# Shaping an antibody against a bacterial tyrosine phosphatase

The target was a protein-tyrosine-phosphatase from Planctomycetota. The site combined its N-terminal segment with neighbouring strands and loops and a helix near the C-terminus. The binder was an antibody Fv, numbered here sequentially along each chain, VH and VL.

Target sequence: MAADAVCALFVCEGNRHRSPTAEKLYSATPGVAARSAGLSSLARVELTEELLAWADVVFVMEARLEKLVRRRFVLGEKRLICLKIPDDYQFMQPELITVLTERLVPHLGEPK

Starting design: VH: EVTLKESGPALVKPTQTLTLTCTFSGFSKNLFLVVFGWIRQPPGKALEWLANIRNARRKAYNPSLKNRLTISKDTSKNQVVLTMTNMDPVDTATYYCARVKNSALAVWGQGTMVTVSS VL: DIQMTQSPSSLSASVGDRVTITCLASEDIRNYLAWYQQKPGKAPKLLIYAASNLESGVPSRFSGSGSGTDYTLTISSLQPEDFATYYCQQGGTSYITFGGGTKVEIK

A model of the two together, with the target as the first chain:
């Protein structure tokens, strides 16, 4: 992994639509290592302490999810950023890609 | 405009601990993601990388020196601090801090000369 | 650890000459290669990042090329202000490694 690569973790409820779309959006972006997880016990990939330790920055889709992460995990100085994206979208839906891009570019630059 | 400036003692005695401070400015956002590094250069010799830091959980040290180095970053003070223990005359060098971007050292401080002598 | 072998260690050239400096990495560094110019008493200055990208404000006579383990800095027409020491640097791991440097002297 390159000397200044950013490890970005995207978190939604089920890890089926919003957070996997964000992961895919940045999957080929130089300088970004992207992963995603969900907070539900039924999530496709469940959020773990190991994933949080790996991340430089965590993007949560909703304020409710941010509160859950802070309650369930010891974060220390870990940065969580709430994107405020509701559970209204399908995986790779064009409207979801648009809103994710708009809200992530200030933090991660343009996806490739 | 991003700027970096090193500060610390010009003279250190053998066995003492060196503490260097890099003060940075010109960053507008996402300071918690910005990577800084320390590099040194003995007089007339090549550049030697010492350490990088993004945050408390993301640090890297030169393997040959890792037992002597500690790096920290305090974004509230706009500072990166390097501590190097058990200084020896061979550690006499100019010490630079730098901003890491695109896996390169994009912005350098002016450097500070540290002499280790009795 | 990735070792960087830079050659030559020094060279002399005339104004207008094409100069090439090479850097060999001990393993594939995936184009995470930078070039620096350093003049006496000054901090190094970034010239090239990611093997071939020219840093803003750097004259177009400087170019970088290569891939894998073999990388080259080229100065297409050497100018009097280009006498300096040049360093390559890999950043393909969390560790940074410099080459030994190349001193370019103007005849």
């Amino acid at each position: 992994m390159a000397a200044d690569a950013v490890c970005a973790l995207f978190v939604c409820e089920g890890n089926r639509h919003r957070s996997p779309t964000a992961e895919k959006l940045y999957s080929a972006t130089p300088g970004v290592a992207a992963r995603s997880a969900g907070l539900s016990s039924l999530a496709r990939v469940e959020l773990t302490e190991e994933l949080l330790a790996w991340a430089d920055v965590v993007f949560v889709m909703e304020a409710r999810l941010e509160k859950l992460v802070r309650r369930r995990f010891v974060l220390g100085e870990k940065r969580l950023i709430c994107l405020k994206i509701p559970d209204d979208y399908q995986f790779m839906q064009p409207e979801l890609i648009t809103v994710l891009t708009e809200r992530l570019v200030p933090h991660l630059g343009e996806p490739k | 405009e991003v700027t970096l400036k090193e500060s610390g003692p010009a003279l250190v005695k053998p066995t003492q601990t060196l503490t260097l401070t890099c003060t940075f400015s010109g960053f507008s956002k996402n300071l918690f993601l910005v990577v800084f590094g320390w590099i040194r250069q003995p007089p007339g010799k090549a550049l030697e990388w010492l350490a990088n830091i993004r945050n408390a959980r993301r640090k890297a040290y030169n393997p040959s020196l890792k037992n002597r180095l500690t790096i920290s970053k305090d974004t509230s003070k706009n500072q990166v601090v390097l501590t190097m223990t058990n200084m020896d005359p061979v550690d006499t060098a100019t010490y630079y801090c730098a901003r890491v971007k695109n896996s390169a050292l994009a912005v350098w401080g002016q450097g500070t000369m540290v002499t280790v002598s009795s | 650890d990735i070792q960087m072998t830079q050659s030559p260690s020094s060279l002399s050239a005339s104004v207008g000459d094409r100069v090439t400096i090479t850097c060999l990495a001990s393993e594939d560094i995936r184009n995470y290669l930078a070039w620096y110019q350093q003049k006496p008493g000054k901090a190094p200055k970034l010239l090239i990042y990611a093997a071939s990208n020219l840093e803003s404000g750097v004259p177009s006579r400087f170019s970088g090329s290569g891939s894998g383990t073999d990388y080259t800095l080229t100065i297409s027409s050497l100018q009097p202000e280009d006498f300096a020491t040049y360093y390559c640097q890999q950043g393909g791991t969390s560790y940074i490694t410099f080459g030994g440097g190349t001193k370019v002297e103007i005849k």

All structures and changes in binding were computed, not measured. Each variant was made from the best design so far, the parent sequence, and compared with it.

## The N-terminal segment and the CDR-H1 patch

Incorporating VH S103N with VL Y32F was predicted to reduce affinity sharply. VH S103 had hydrogen-bonded to target D4 through both backbone and side chain, while VL Y32 rested against target A2. The larger asparagine may have crowded D4, or the tyrosine hydroxyl may have mattered, but the variant could not be placed reliably on the target.

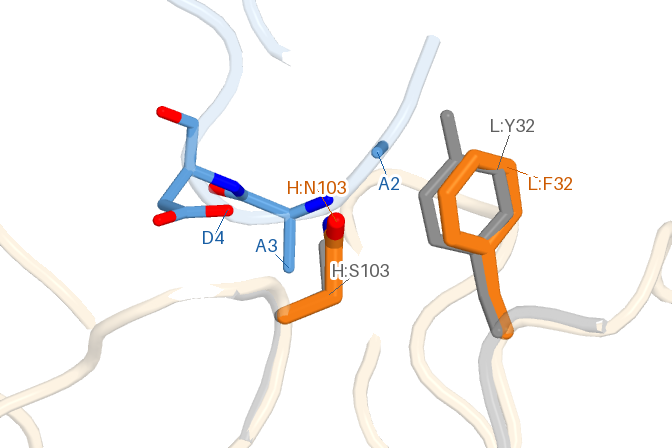
VH S103N and VL Y32F, laid onto the parent's pose near target A2, A3 and D4, with old side chains gray, new ones orange and target residues blue. Throughout, dashed lines are the polar contacts of just the one model drawn; a bond that most other predictions lack is treated as absent in the text.

All told, the variant pairing VH F32D with VL S94Y bound more weakly in the prediction. VH F32 had lain against target V57 and R79, and VL S94 had shared a backbone hydrogen bond with target M1. No dependable structure emerged. Aspartate is a poor substitute for a ring beside valine, though either substitution could have caused the loss.

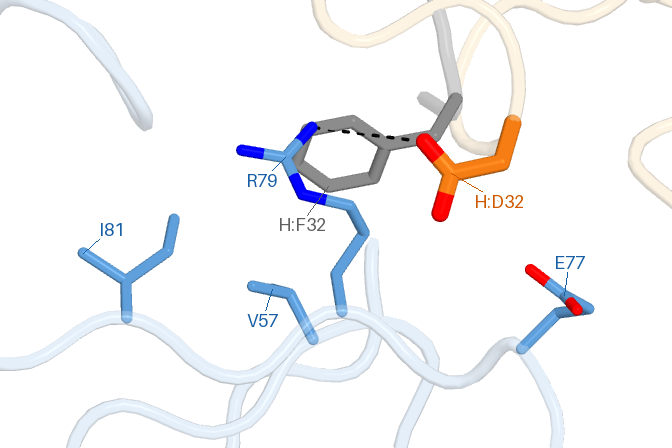
VH F32D with target V57, E77, R79 and I81.

VH N30T likely made the binder neither tighter nor looser, and was not kept. The asparagine had hydrogen-bonded to the backbone of target P106, whereas threonine only grazed P106 and H107. That bond apparently contributed little.

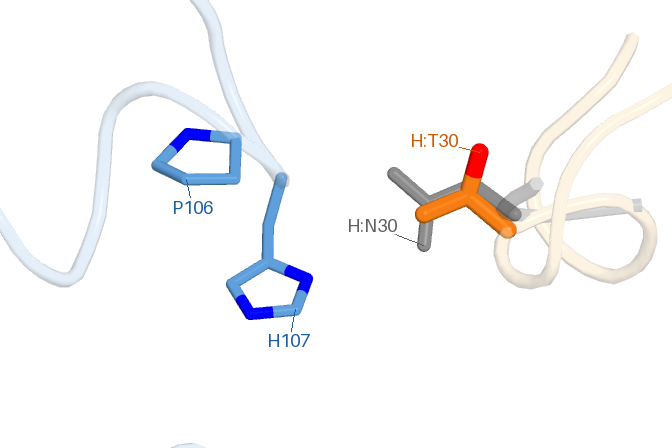
VH N30T beside target P106 and H107.

Checked in silico, VH N30L/S103P looked like a major downgrade. Its binding geometry was uncertain, but leucine cannot reproduce the side-chain bond to target P106, and proline has neither a hydroxyl nor a backbone NH to offer target D4. Since VH position 30 had tolerated threonine, proline was the likelier cause, though it was not tested alone.

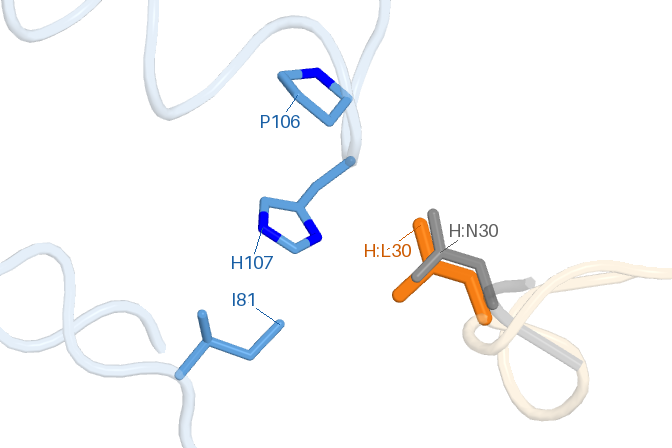
VH N30L near target I81, P106 and H107.

Incorporating VH K101Y/S103W greatly reduced predicted affinity. VH K101 had only brushed target D4, while VH S103 had bonded to it directly. Two large rings may have overfilled the space where CDR-H3 held that aspartate, although there was no trustworthy complex to confirm it.

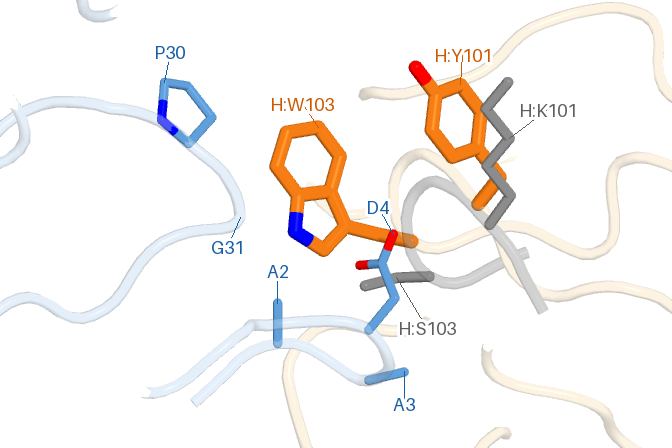
VH K101Y/S103W with target A2, A3, D4, P30 and G31.

## CDR-H2 and target D56

All told, the variant combining VH R58V and VL Y32V was modelled as binding far more weakly. VH R58 had formed a salt bridge with target D56 and a hydrogen bond to the backbone of target W54. A valine side chain can do neither, and at VL position 32 it offers target A2 less surface than tyrosine. The variant had no clear placement, and the two effects could not be separated.

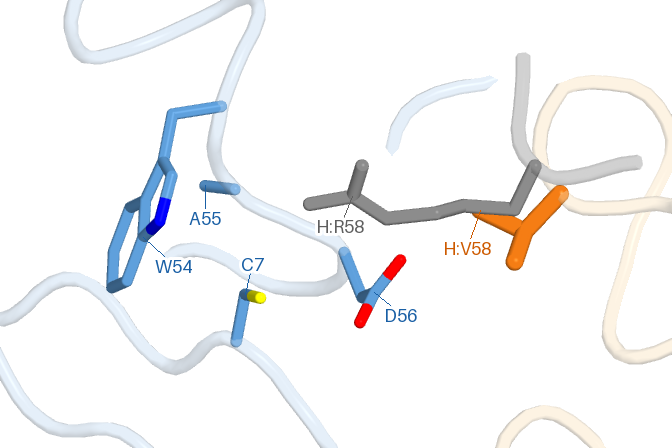
VH R58V near target C7, W54, A55 and D56.

VH R54K likely made the binder looser than the parent sequence. The arginine had hydrogen-bonded to the backbones of target D4 and A5, leaned on V6 and formed a salt bridge with D56. The lysine variant gave no reliable structure, but positive charge alone was evidently insufficient. Arginine's flat, hydrogen-donating end may have been what counted.

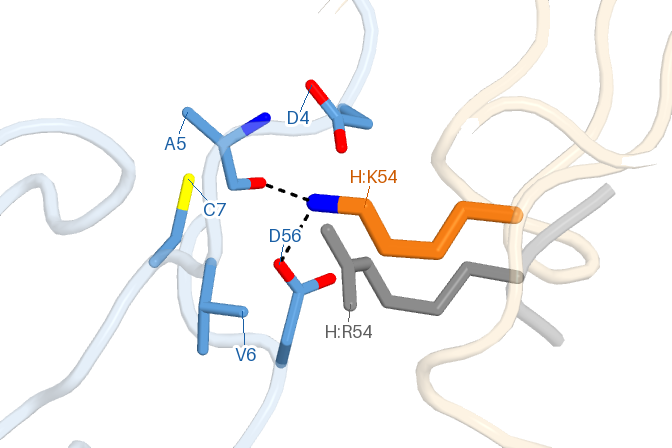
VH R54K among target D4, A5, V6 and D56.

## CDR-L3 along the target's first residues

Checked in silico, VL G92L looked like a downgrade. Glycine had lightly touched target M1 and A2, and leucine merely skimmed M1. The larger changes were next door: VL G91 and T93 lost their backbone hydrogen bonds with target A3, and VL I96 no longer packed against it. A bulky side chain probably disturbed how the loop lay along the target.

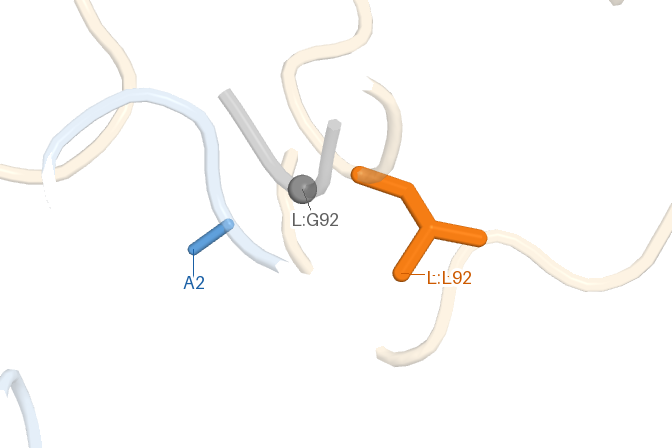
VL G92L beside target A2.

Incorporating VL G92S left predicted affinity about the same, so glycine stayed. Serine made the same glancing contact with target M1 and A2, and the neighbouring interactions survived. The position seemed to have room for a small side chain.

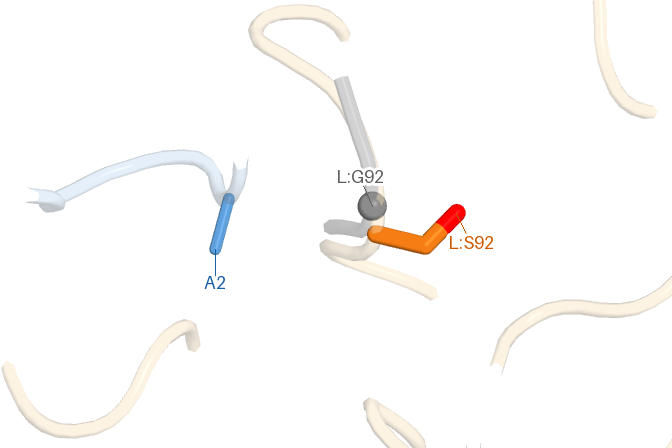
VL G92S beside target A2.

## Around the target's E77 loop

All told, the VH R57Y/S103G variant was predicted to bind more strongly, and it became the parent sequence. VH R57 had touched target A53 but sat near the like charge of target K78. Tyrosine removed that repulsion, lay against target E77 and hydrogen-bonded to the backbones of L75 and E77.

VH G103 gave up the hydroxyl bond to target D4 but kept the backbone one, and VL G92 gained a backbone bond with target M1. Neither substitution could be credited alone, but the earlier losses involving VH position 103 now looked more like problems of size or backbone chemistry than of a missing hydroxyl.

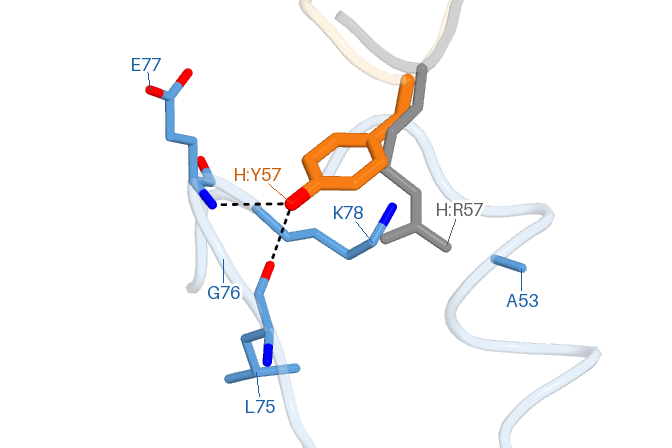
VH R57Y with target A53, L75, G76, E77 and K78.

VH K29F/F32Y likely left the binder no tighter or looser, and was not carried forward. VH K29 had made no lasting contact, and phenylalanine only just reached target P106. VH Y32 retained the packing against target V57 and R79, added I81 and hydrogen-bonded to H107. However, VH N30 lost the bond it made to H107 in the parent sequence, so gain and loss may have cancelled.

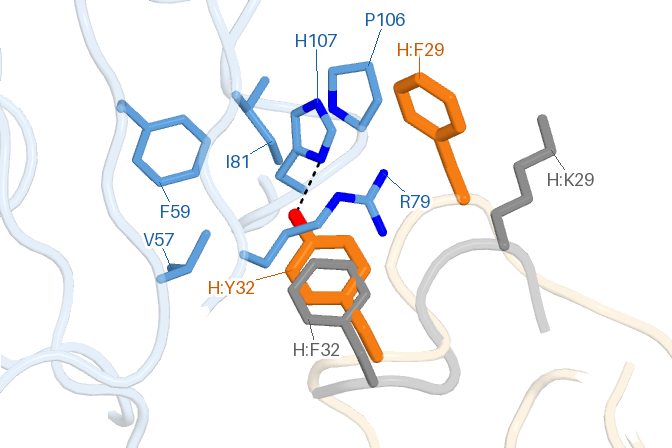
VH K29F/F32Y near target V57, R79, I81, P106 and H107.

Checked in silico, VH A56V with VL S94P looked like an upgrade, and both were kept. Valine packed against target E77, which alanine had scarcely reached. VL P94 only brushed target M1 and A3, as serine had in the parent sequence, and VL G92 lost its backbone bond with M1. The added packing may have helped, or proline may have stiffened CDR-L3 usefully.

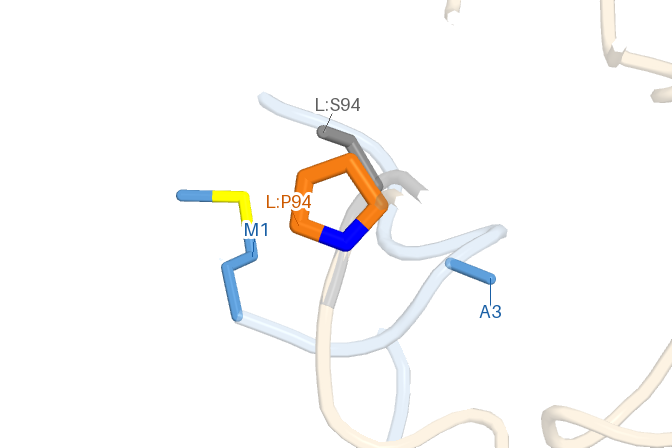
VL S94P beside target M1 and A3.

## Where VL and VH meet the N-terminal segment

Incorporating VL G92F reduced computed affinity. Unlike glycine, the ring settled against target M1, and VL Y32 gained contact there too. Yet target A3 lost its backbone bond with VL T93 and its packing with VL I96. As with leucine, bulk seemed to loosen the hold on A3, and the extra methionine contact did not compensate.

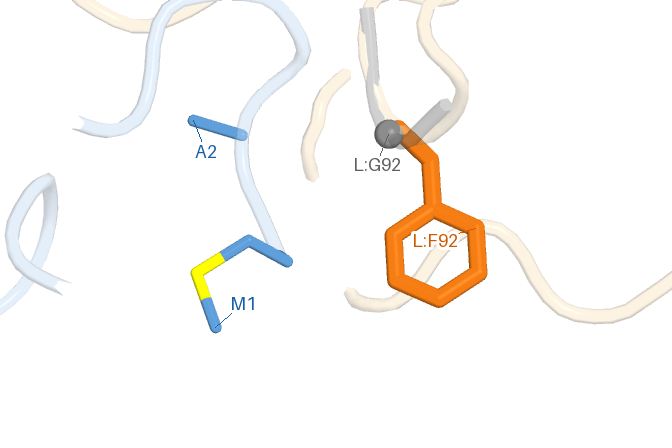
VL G92F beside target M1 and A2.

All told, the VH R54W variant was expected to bind more strongly, and it became the parent sequence. Tryptophan kept a hydrogen bond to the backbone of target D4 and packed against that residue, giving up arginine's contacts with A5, V6 and D56.

The binder also shifted. VH R58 traded its bond to the backbone of target W54 for bonds to those of A3 and A5, and VH L33 reached target H107. Meanwhile, VH V35 left target D4 and VH Y57 lost its bond to target L75. Tryptophan shares with arginine a flat hydrogen-bond donor that lysine lacks, and its broader face may have suited the shifted arrangement.

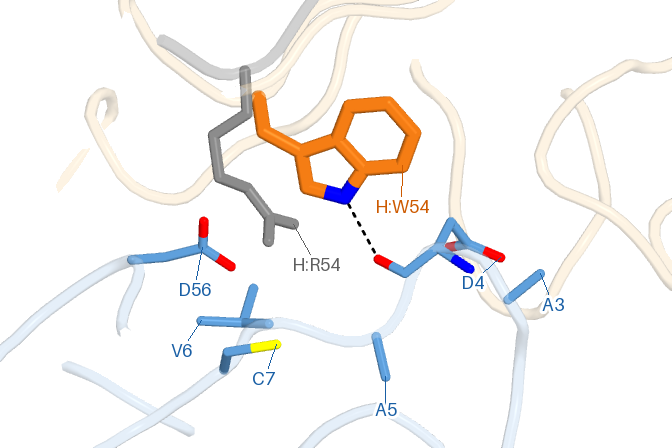
VH R54W among target A3, D4, A5, V6 and D56.

VH V34I with VL G92F likely made the binder looser than the parent sequence. Neither residue at VH position 34 steadily touched the target, and VL F92, like glycine, only grazed target A3. VL G91 gained a backbone bond with A3, while VL R30 lost its bond to the backbone of target M1. These contacts did not clearly explain the decline, though it matched the earlier results for bulk at VL position 92.

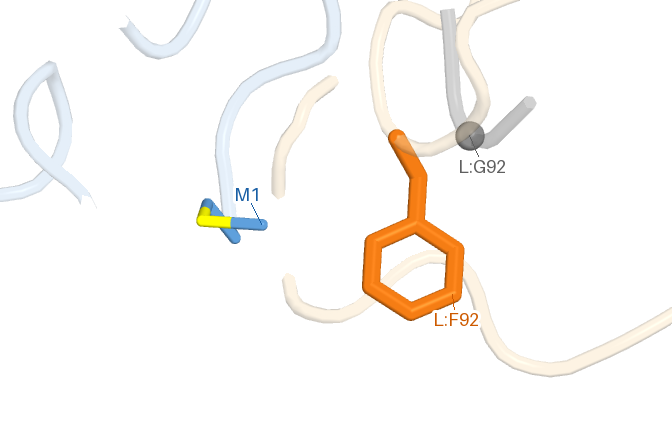
VL G92F near target M1.

Checked in silico, VH K29F/W54R looked like a downgrade. VH F29 packed against target P106, which lysine had only skimmed. Arginine recovered its old contacts, including the salt bridge to target D56, and VH V35, Y57 and R58 regained theirs. In exchange, VH N55 lost a hydrogen bond to target D56, and VH R58 released the backbones of target A3 and A5. Given the result for R54W alone, the reversal was the likelier cause.

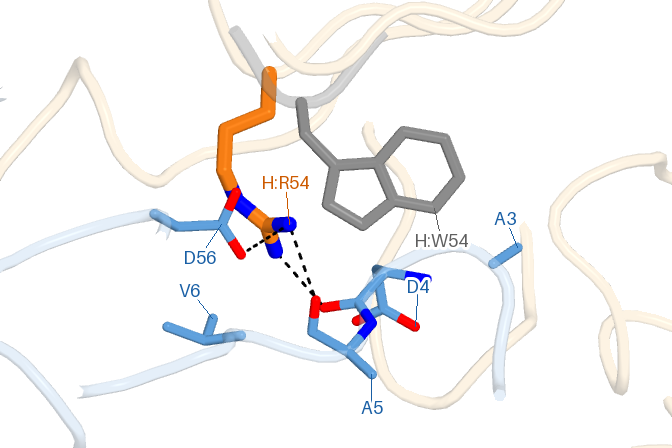
VH W54R among target A3, D4, A5, V6 and D56.

## The whole interface

The best design carried VH R54W/A56V/R57Y/S103G and VL S94P. It was predicted to bind far better than the starting design, with a confidently modelled interface.

Final design: VH: EVTLKESGPALVKPTQTLTLTCTFSGFSKNLFLVVFGWIRQPPGKALEWLANIWNVYRKAYNPSLKNRLTISKDTSKNQVVLTMTNMDPVDTATYYCARVKNGALAVWGQGTMVTVSS VL: DIQMTQSPSSLSASVGDRVTITCLASEDIRNYLAWYQQKPGKAPKLLIYAASNLESGVPSRFSGSGSGTDYTLTISSLQPEDFATYYCQQGGTPYITFGGGTKVEIK

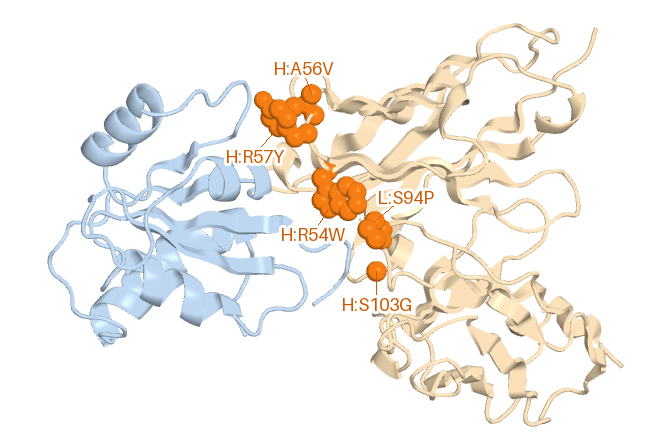
The final complex, with the target pale blue, the binder pale orange and side chains that differ from the start as orange spheres.

The predictions favored a binder that held the target's N-terminal segment largely by its backbone. VL R30 and Y32 engaged the start of that segment, while VH W54, V100, N102 and G103 surrounded target D4. At VH position 54, tryptophan did better than arginine, and arginine better than lysine. VH R58 supplied a long, positive side chain linking target A3 and A5 to D56, which also accepted a hydrogen bond from VH N55.

Elsewhere, the favored designs placed VH V56 and Y57 against target E77, with no arginine at position 57 to face target K78. They kept an aromatic ring at VH position 32 and leucine at 33 over the patch around target V57.

The predictions argued for glycine or serine at VL position 92, and against bulk there. Paired substitutions suggested, less firmly, keeping VH R58 and VL Y32, and avoiding aspartate at VH position 32 and proline or anything larger than serine at VH position 103.